Target, a nucleotidyltransferase domain-containing protein from Rhodobacterales: MRHIELPHEVQQLVELCKREMQATEVWLFGSRARGDHHEDSDYDLLAVVPDDAPADIDSPQAAFRLRRKSGAHADLLTARKTDFNEAKVVPTLFAHTIVTEGVRLDKGCPFTS

Starting minibinder, 69 residues: NPRTRKLKLKYKLRFVIRLLREKAAEGDKVAAKLAEILEEIAEEVKNLPPEVVEILIEISDIIIEIYAQ

Folding the sequences together gives this model.
């Protein structure tokens, strides 16, 4: 069991992804997920959103707005569900790296989607 | 992990390019030119030195900050 302490601002960003982007998965990846980070390292997040969500729900502007709203030292990327599911099984694609070394942050909630 | 950093850069560049192309469609000629440049860089990420990859990740965040307000 990996013990990952999340700053309150990062926890808030995860909740914003679920509430405002309709994210069904939120992945932590990068150095914070691997445990080889520096104290000042950003949290790298990827939110997986439903294919049928509005086109602008996961726009760069939306992701930036949520980052600012949370105050988190975090990067936020997005993917649509089908694209993510197809990419995560291809070893050369980013989604594969995320699921291989990443941690689901949305599963800390007792509710499942 | 240098491979993971290149993959992150490719992903961030798609994100930034989408933003810039939206601004270009609104008439922002600088955004249009930046999108063209970043599209070329995205095709070459596998060949970039690690130092350049890190700089471009930082530049991508700056561009998002400038254009997403």
């Amino acid at each position: 069991m990996r013990h990952i302490e999340l700053p309150h601002e990062v926890q808030q960003l995860v909740e914003l992804c679920k509430r405002e982007m309709q994210a069904t998965e939120v992945w932590l990846f990068g150095s914070r997920a691997r445990g080889d980070h520096h104290e000042d390292s950003d949290y790298d997040l990827l939110a997986v959103v439903p294919d049928d969500a509005p086109a602008d729900i996961d726009s760069p502007q939306a992701a930036f707005r949520l980052r600012r709203k949370s105050g988190a030292h975090a990067d936020l990327l997005t993917a649509r569900k089908t694209d993510f599911n197809e990419a995560k099984v291809v070893p050369t694609l980013f989604a594969h790296t995320i699921v291989t070394e990443g941690v689901r942050l949305d599963k800390g909630c007792p509710f499942t989607s | 992990n240098p491979r993971t950093r290149k993959l992150k850069l490719k992903y961030k560049l798609r994100f930034v390019i989408r933003l810039l192309r939206e601004k270009a469609a609104e008439g922002d000629k600088v955004a249009a030119k930046l999108a063209e440049i970043l599209e070329e860089i995205a095709e070459e990420v596998k060949n970039l030195p690690p130092e350049v990859v890190e700089i471009l990740i930082e530049i991508s965040d700056i561009i998002i900050e400038i254009y997403a307000q």

The target site combined hydrophobic surface, including Pro60, Phe64, Leu77 and Phe94, with charged residues such as Arg34, Asp44, Arg67 and Asp75. The binder met it with its first and third helices. All structures and changes in binding were computed, not measured. Each variant was compared with the parent sequence, the best design up to that point, and only improvements were carried forward.

N1E/T4E altered the binder's N-terminus, where Asn1 grazed target Arg34 and Thr4 rested on target Thr97. The predicted effect on binding was favorable, and both substitutions were kept. Glu1 lay against target Arg34, while Glu4 formed a salt bridge to it and retained the threonine contact. That pairing probably outweighed repulsion from target Asp36 and Asp44.

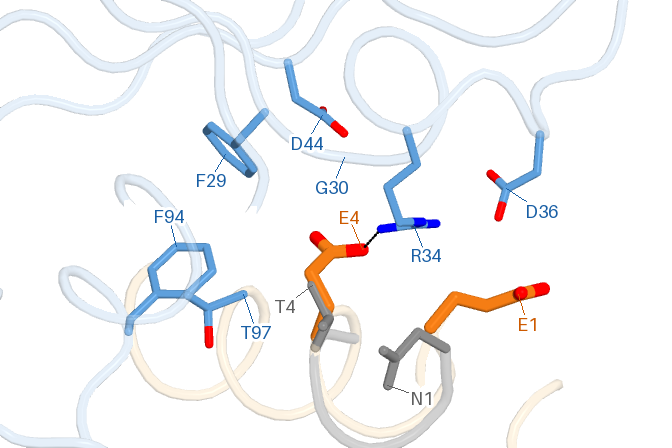
N1E/T4E near target Arg34, Asp44 and Thr97, with old side chains gray, new ones orange and target residues blue. These views use one predicted model apiece and draw its polar contacts as dashes; a bond that most other predictions lack is treated as absent in the text.

F15I/I64S replaced Phe15, which touched target Pro60, and Ile64, which touched target Pro60 and Phe64. So edited, the binder was expected to bind far less strongly. Ile15 still reached the proline, but Ser64 had no steady partner, suggesting that the smaller side chains covered this hydrophobic patch poorly.

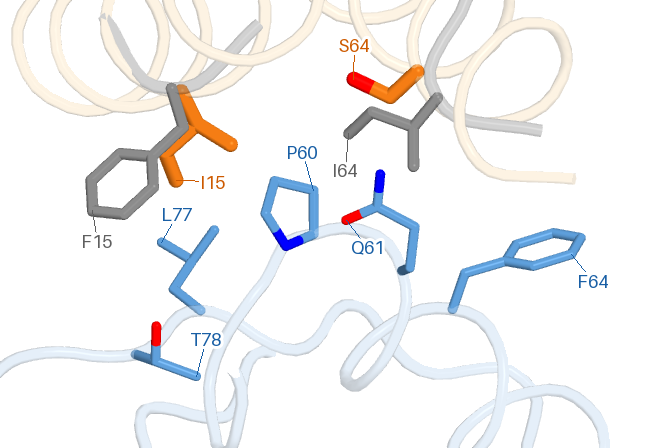
F15I/I64S near target Pro60, Phe64 and Leu77.

K8H/I64M changed the same isoleucine along with Lys8, which formed salt bridges to target Asp44 and Asp75. The pair shifted predicted binding favorably and entered the parent sequence. His8 nestled against target Phe29, Asp44 and Phe94 and hydrogen-bonded to Asp75, while Met64 kept the isoleucine's partners. Binder Phe15 also gained contact with target Ala63 and Leu77, so closer packing may explain the joint gain.

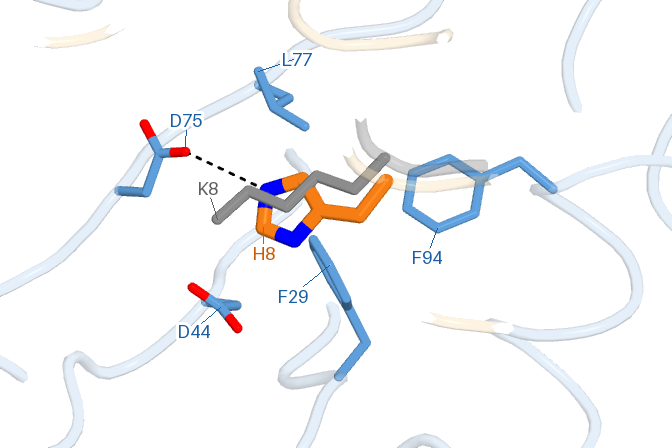
K8H among target Phe29, Asp44, Asp75 and Phe94.

K23E/V52T involved Lys23, which only brushed target Gln61, and Val52, which had no steady target contact. The variant roughly matched the parent sequence in the predictions and was set aside. Neither new residue engaged the target, consistent with their peripheral positions.

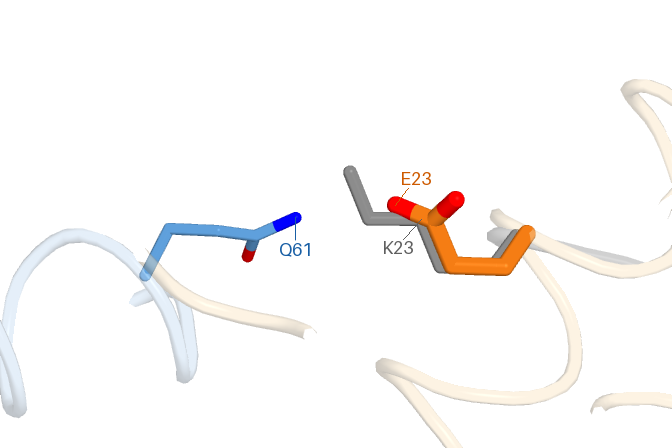
K23E near target Gln61.

L7F/Y11V replaced two residues that leaned on target Phe94. Tyr11 also contacted target Leu46 and Leu77 and hydrogen-bonded to the Thr78 backbone. The computed effect was strongly unfavorable, and no reliable pose emerged. Valine lacks tyrosine's reach and hydroxyl, although crowding by Phe7 could also have contributed.

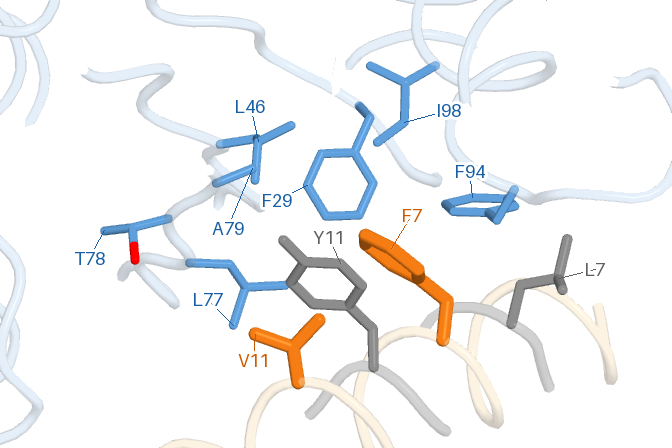
L7F/Y11V near target Leu46, Leu77, Thr78 and Phe94.

E4D/E22Q shortened Glu4, the partner of target Arg34, and neutralized Glu22, which hydrogen-bonded to target Gln61. Weaker binding was predicted. Gln22 preserved its hydrogen bond, but Asp4 traded the salt bridge for a hydrogen bond to target Thr97, close to target Glu101. Aspartate was probably too short to reach the arginine.

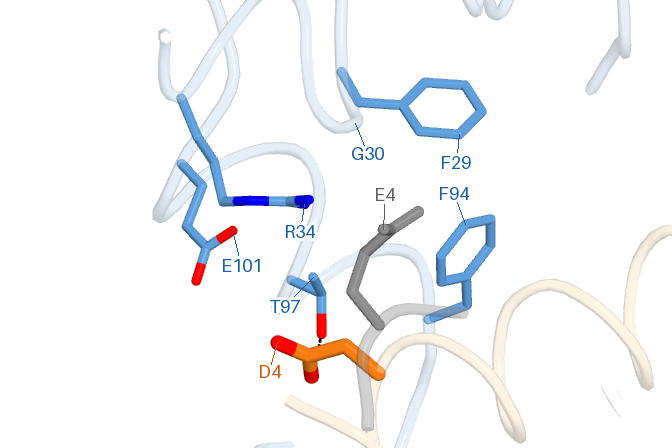
E4D near target Arg34, Thr97 and Glu101.

F15I/E65K changed Phe15, by now seated against target Pro60, Ala63, Leu77 and Thr78, and Glu65, which lay on target Phe64. Together they shifted modelled binding unfavorably. Ile15 held only the proline contact, and Lys65 kept its packing but approached target Arg67. Lost surface contact and charge repulsion were both plausible costs.

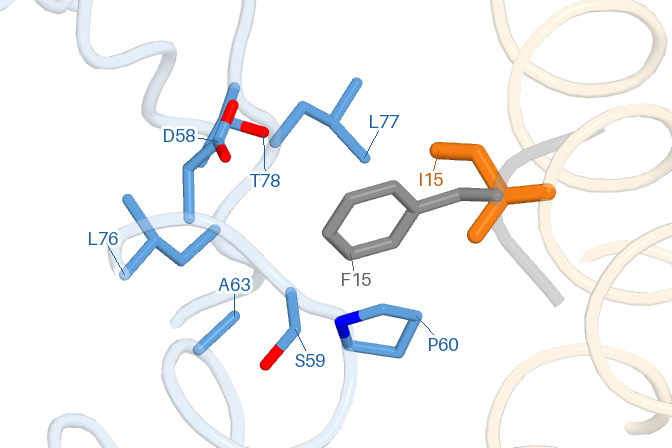
F15I near target Pro60, Ala63, Leu77 and Thr78.

E22N/A68Y altered two neighbors of target Gln61, of which Ala68 also touched target Phe64. The variant was predicted to underperform the parent sequence by a wide margin. It could not be placed with confidence, so a lack of room for tyrosine remained conjecture.

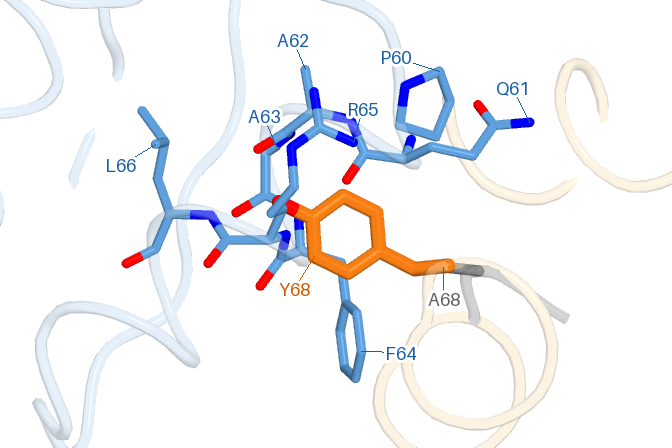
A68Y laid onto the parent pose, near target Gln61, Phe64 and Arg65.

H8K/E22S restored lysine where His8 hydrogen-bonded to target Asp75, and shortened Glu22 beside target Gln61. The predicted effect was about neutral, and the parent sequence stood. Lys8 recovered its salt bridges to target Asp44 and Asp75, and Ser22 kept the bond to the glutamine. Each apparently offered a workable alternative.

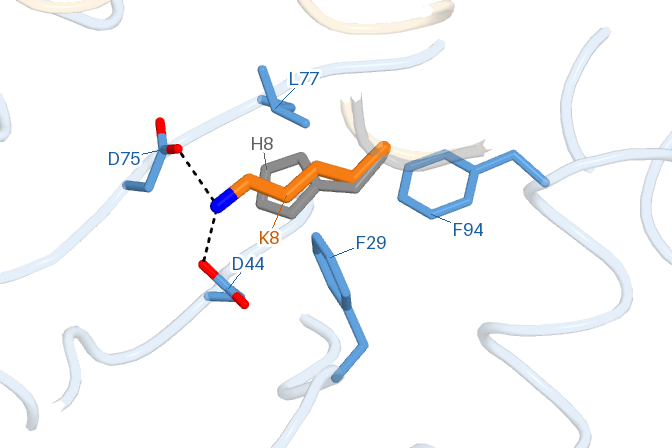
H8K among target Phe29, Asp44, Asp75 and Phe94.

K12E/E65K reversed the charges of Lys12, paired with target Asp75, and Glu65, on target Phe64. This binder was expected to bind much less strongly, and its pose was uncertain. In the parent arrangement, Glu12 would have faced target Asp75 and Lys65 target Arg67, making repulsion a likely cause.

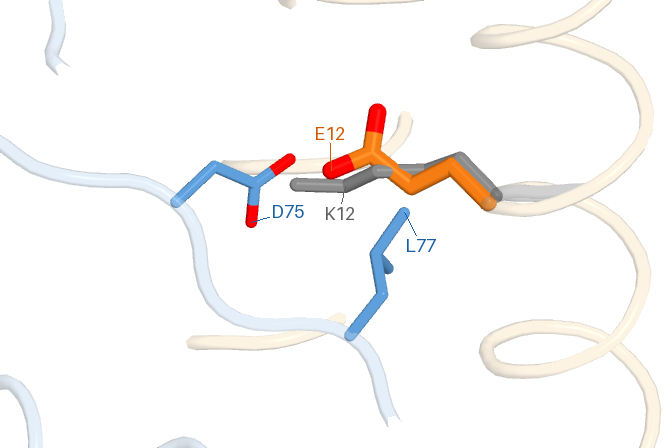
K12E laid onto the parent pose, near target Asp75 and Leu77.

D61Y/M64K replaced Asp61, salt-bridged to target Arg67, and Met64, which covered target Pro60 and Phe64. Predicted binding fell sharply, with no dependable pose. Removing an ion pair and placing a charge against hydrophobic surface could each have unseated the third helix.

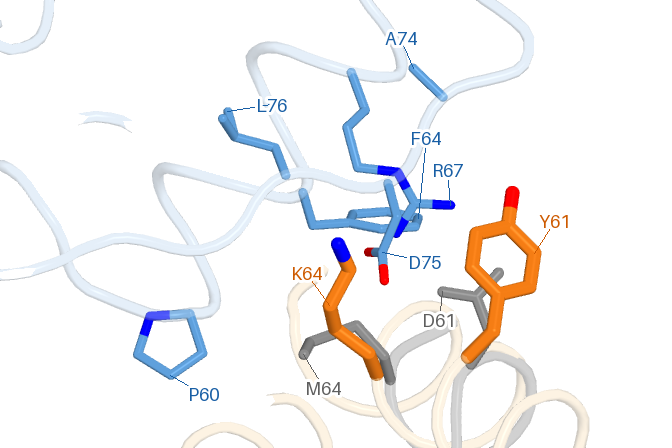
D61Y/M64K laid onto the parent pose, near target Pro60, Phe64 and Arg67.

E1V/E4A/R18K changed both glutamates beside target Arg34, plus Arg18, which paired with target Asp58 and touched Pro60. The variant fell far short of the parent sequence in the predictions. The binder docked differently, with Val1 grazing target Glu86, Ala4 on target Ala87, and Lys18 paired with target Asp42 and Asp75. Losing salt bridges at separate points along the first helix may have allowed the move.

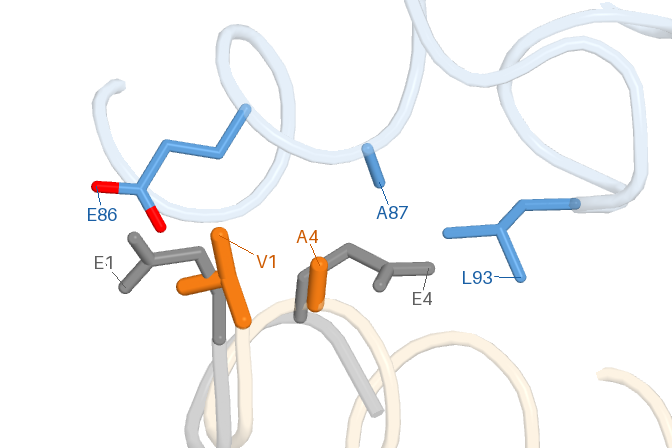
E1V/E4A near target Glu86, Ala87 and Leu93, with the parent binder laid onto the variant's pose.

E1A/L7M/A68T altered Glu1 on target Arg34, Leu7 on target Phe94, and Ala68 on target Gln61 and Phe64. The computed effect was unfavorable. Met7 kept its partner and Thr68 added contacts with target Arg65 and Arg68, but Ala1 scarcely reached target Arg34. Binder Arg3, Glu4 and Tyr11 lost contact with target Pro91, Thr97 and Leu46, respectively, which perhaps outweighed the C-terminal gains.

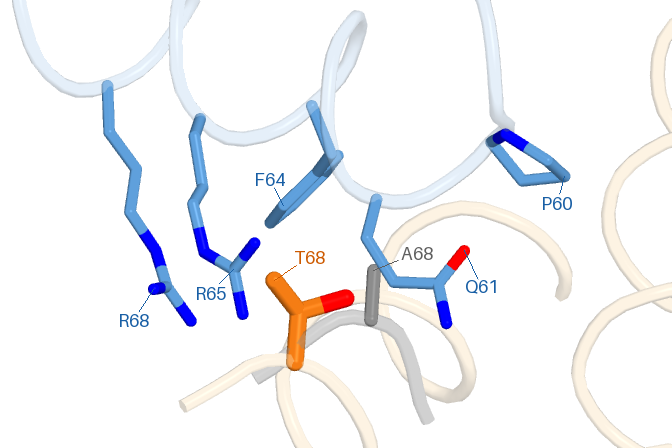
A68T near target Gln61, Phe64, Arg65 and Arg68.

E22D/A68P again changed Glu22 and Ala68, both in contact with target Gln61. Much weaker binding was predicted, without a trustworthy pose. Proline lacks a backbone amide hydrogen and may have distorted the end of the third helix, though its effect could not be separated from that of Asp22.

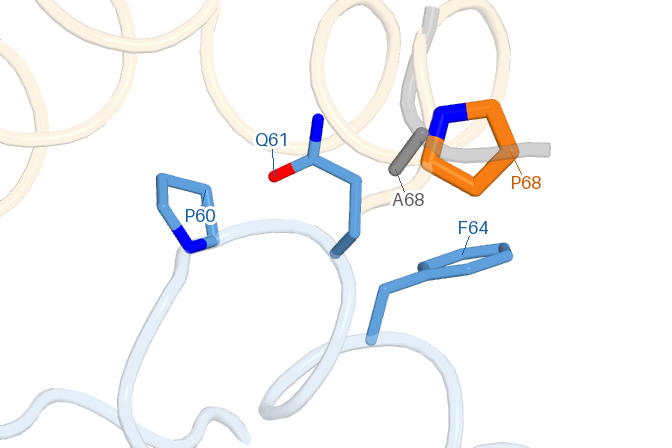
A68P laid onto the parent pose, near target Pro60, Gln61 and Phe64.

E4P/F15M replaced the glutamate paired with target Arg34 and the ring spanning target Pro60, Ala63, Leu77 and Thr78. The shift in modelled binding was large and unfavorable. Pro4 made only glancing contact, Met15 retained just the proline and leucine, and binder Arg18 lost its salt bridge to target Asp58. Both charge pairing and packing seemed to suffer.

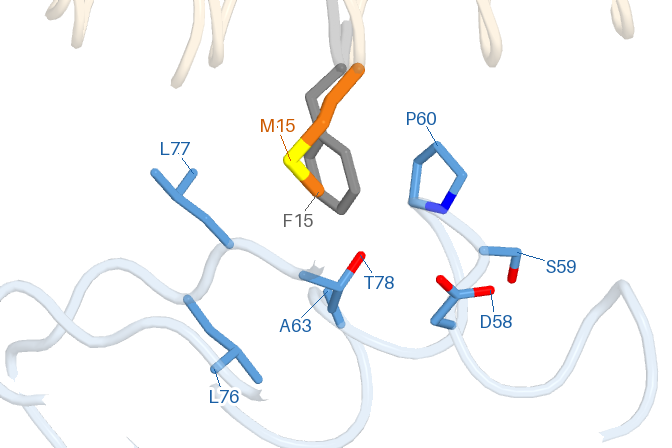
F15M near target Pro60, Ala63, Leu77 and Thr78.

E1N/H8K/F15Y reverted Glu1, on target Arg34, and His8, beside target Phe29 and Asp75, while adding a hydroxyl to Phe15 near target Thr78. The variant was predicted to underperform the parent sequence greatly. Tyr15 hydrogen-bonded to target Thr78 but left Ala63, Lys8 regained its salt bridges, and Asn1 only skimmed the arginine. Binder Arg18 again lost its salt bridge. Since Lys8 had been tolerated earlier, the other substitutions were the likelier causes.

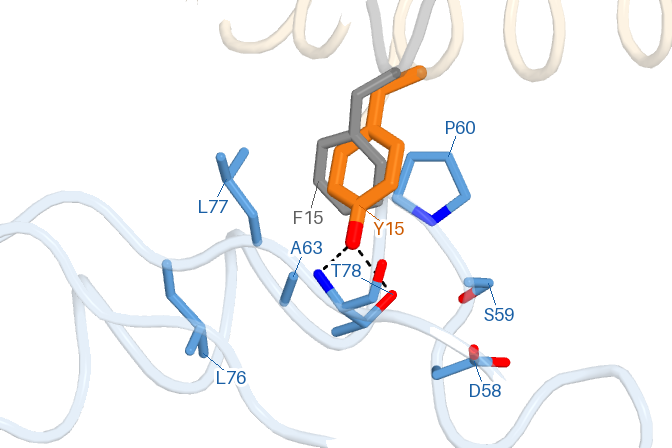
F15Y near target Pro60, Ala63, Leu77 and Thr78.

E22S/K23E/I57F changed Glu22 and Lys23, respectively bonded to and grazing target Gln61, and Ile57, which had no steady target contact. The predicted effect was favorable, and all three were kept. Ser22 maintained the hydrogen bond, Glu23 remained marginal, and Phe57 found no steady partner. Elsewhere, binder Glu65 paired with target Arg67 and Arg18 hydrogen-bonded to the target Asp58 backbone, while binder Glu1 and Arg5 lost contacts. The substituted residues' own contacts did not explain the gain.

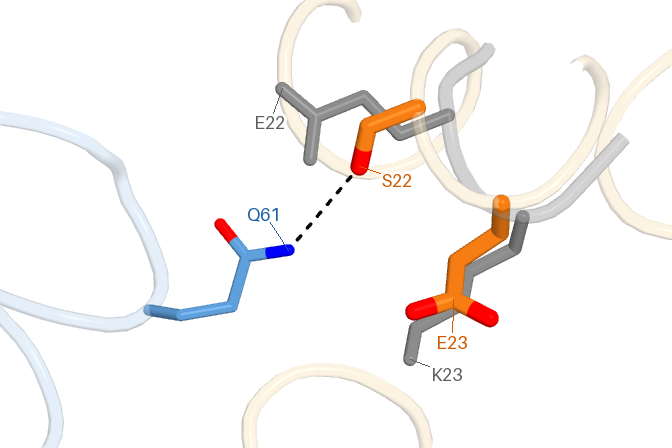
E22S/K23E near target Gln61.

This last variant was the best overall and was predicted to bind far better than the starting design. It carried N1E/T4E/K8H/E22S/K23E/I57F/I64M.

Final sequence: EPRERKLHLKYKLRFVIRLLRSEAAEGDKVAAKLAEILEEIAEEVKNLPPEVVEILFEISDIIMEIYAQ

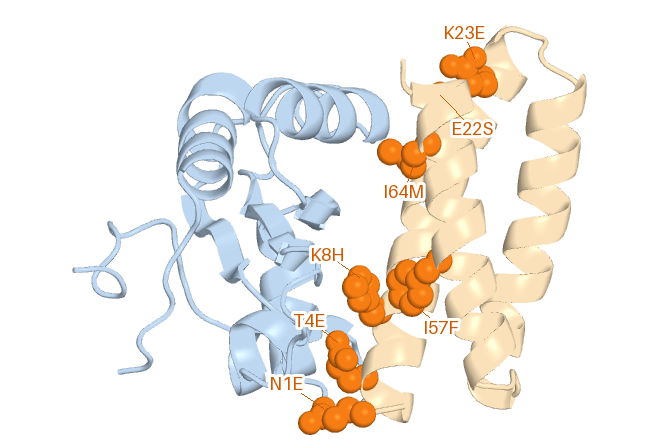
The final complex, with the target pale blue, the binder pale orange and side chains that differ from the start as orange spheres.

Overall, the predictions favored a hydrophobic binder face: Leu7 and Tyr11 on target Phe94, Phe15 between target Pro60 and Leu77, and Met64 and a small Ala68 on target Phe64. Around it they favored complementary charges, with binder Glu4, Lys12, Arg18 and Glu65 facing target Arg34, Asp75, Asp58 and Arg67, respectively. Binder position 8 accepted histidine or lysine, and position 22 accepted glutamate or serine as a partner for target Gln61.

Because substitutions came in groups, their individual roles remained inferences. Within that limit, the predictions argued against replacing binder Glu4, Tyr11 or Phe15, making position 64 polar, reversing the charges at 12 and 65, or enlarging Ala68. New hydrogen bonds did not rescue variants that gave up established packing and charge pairing.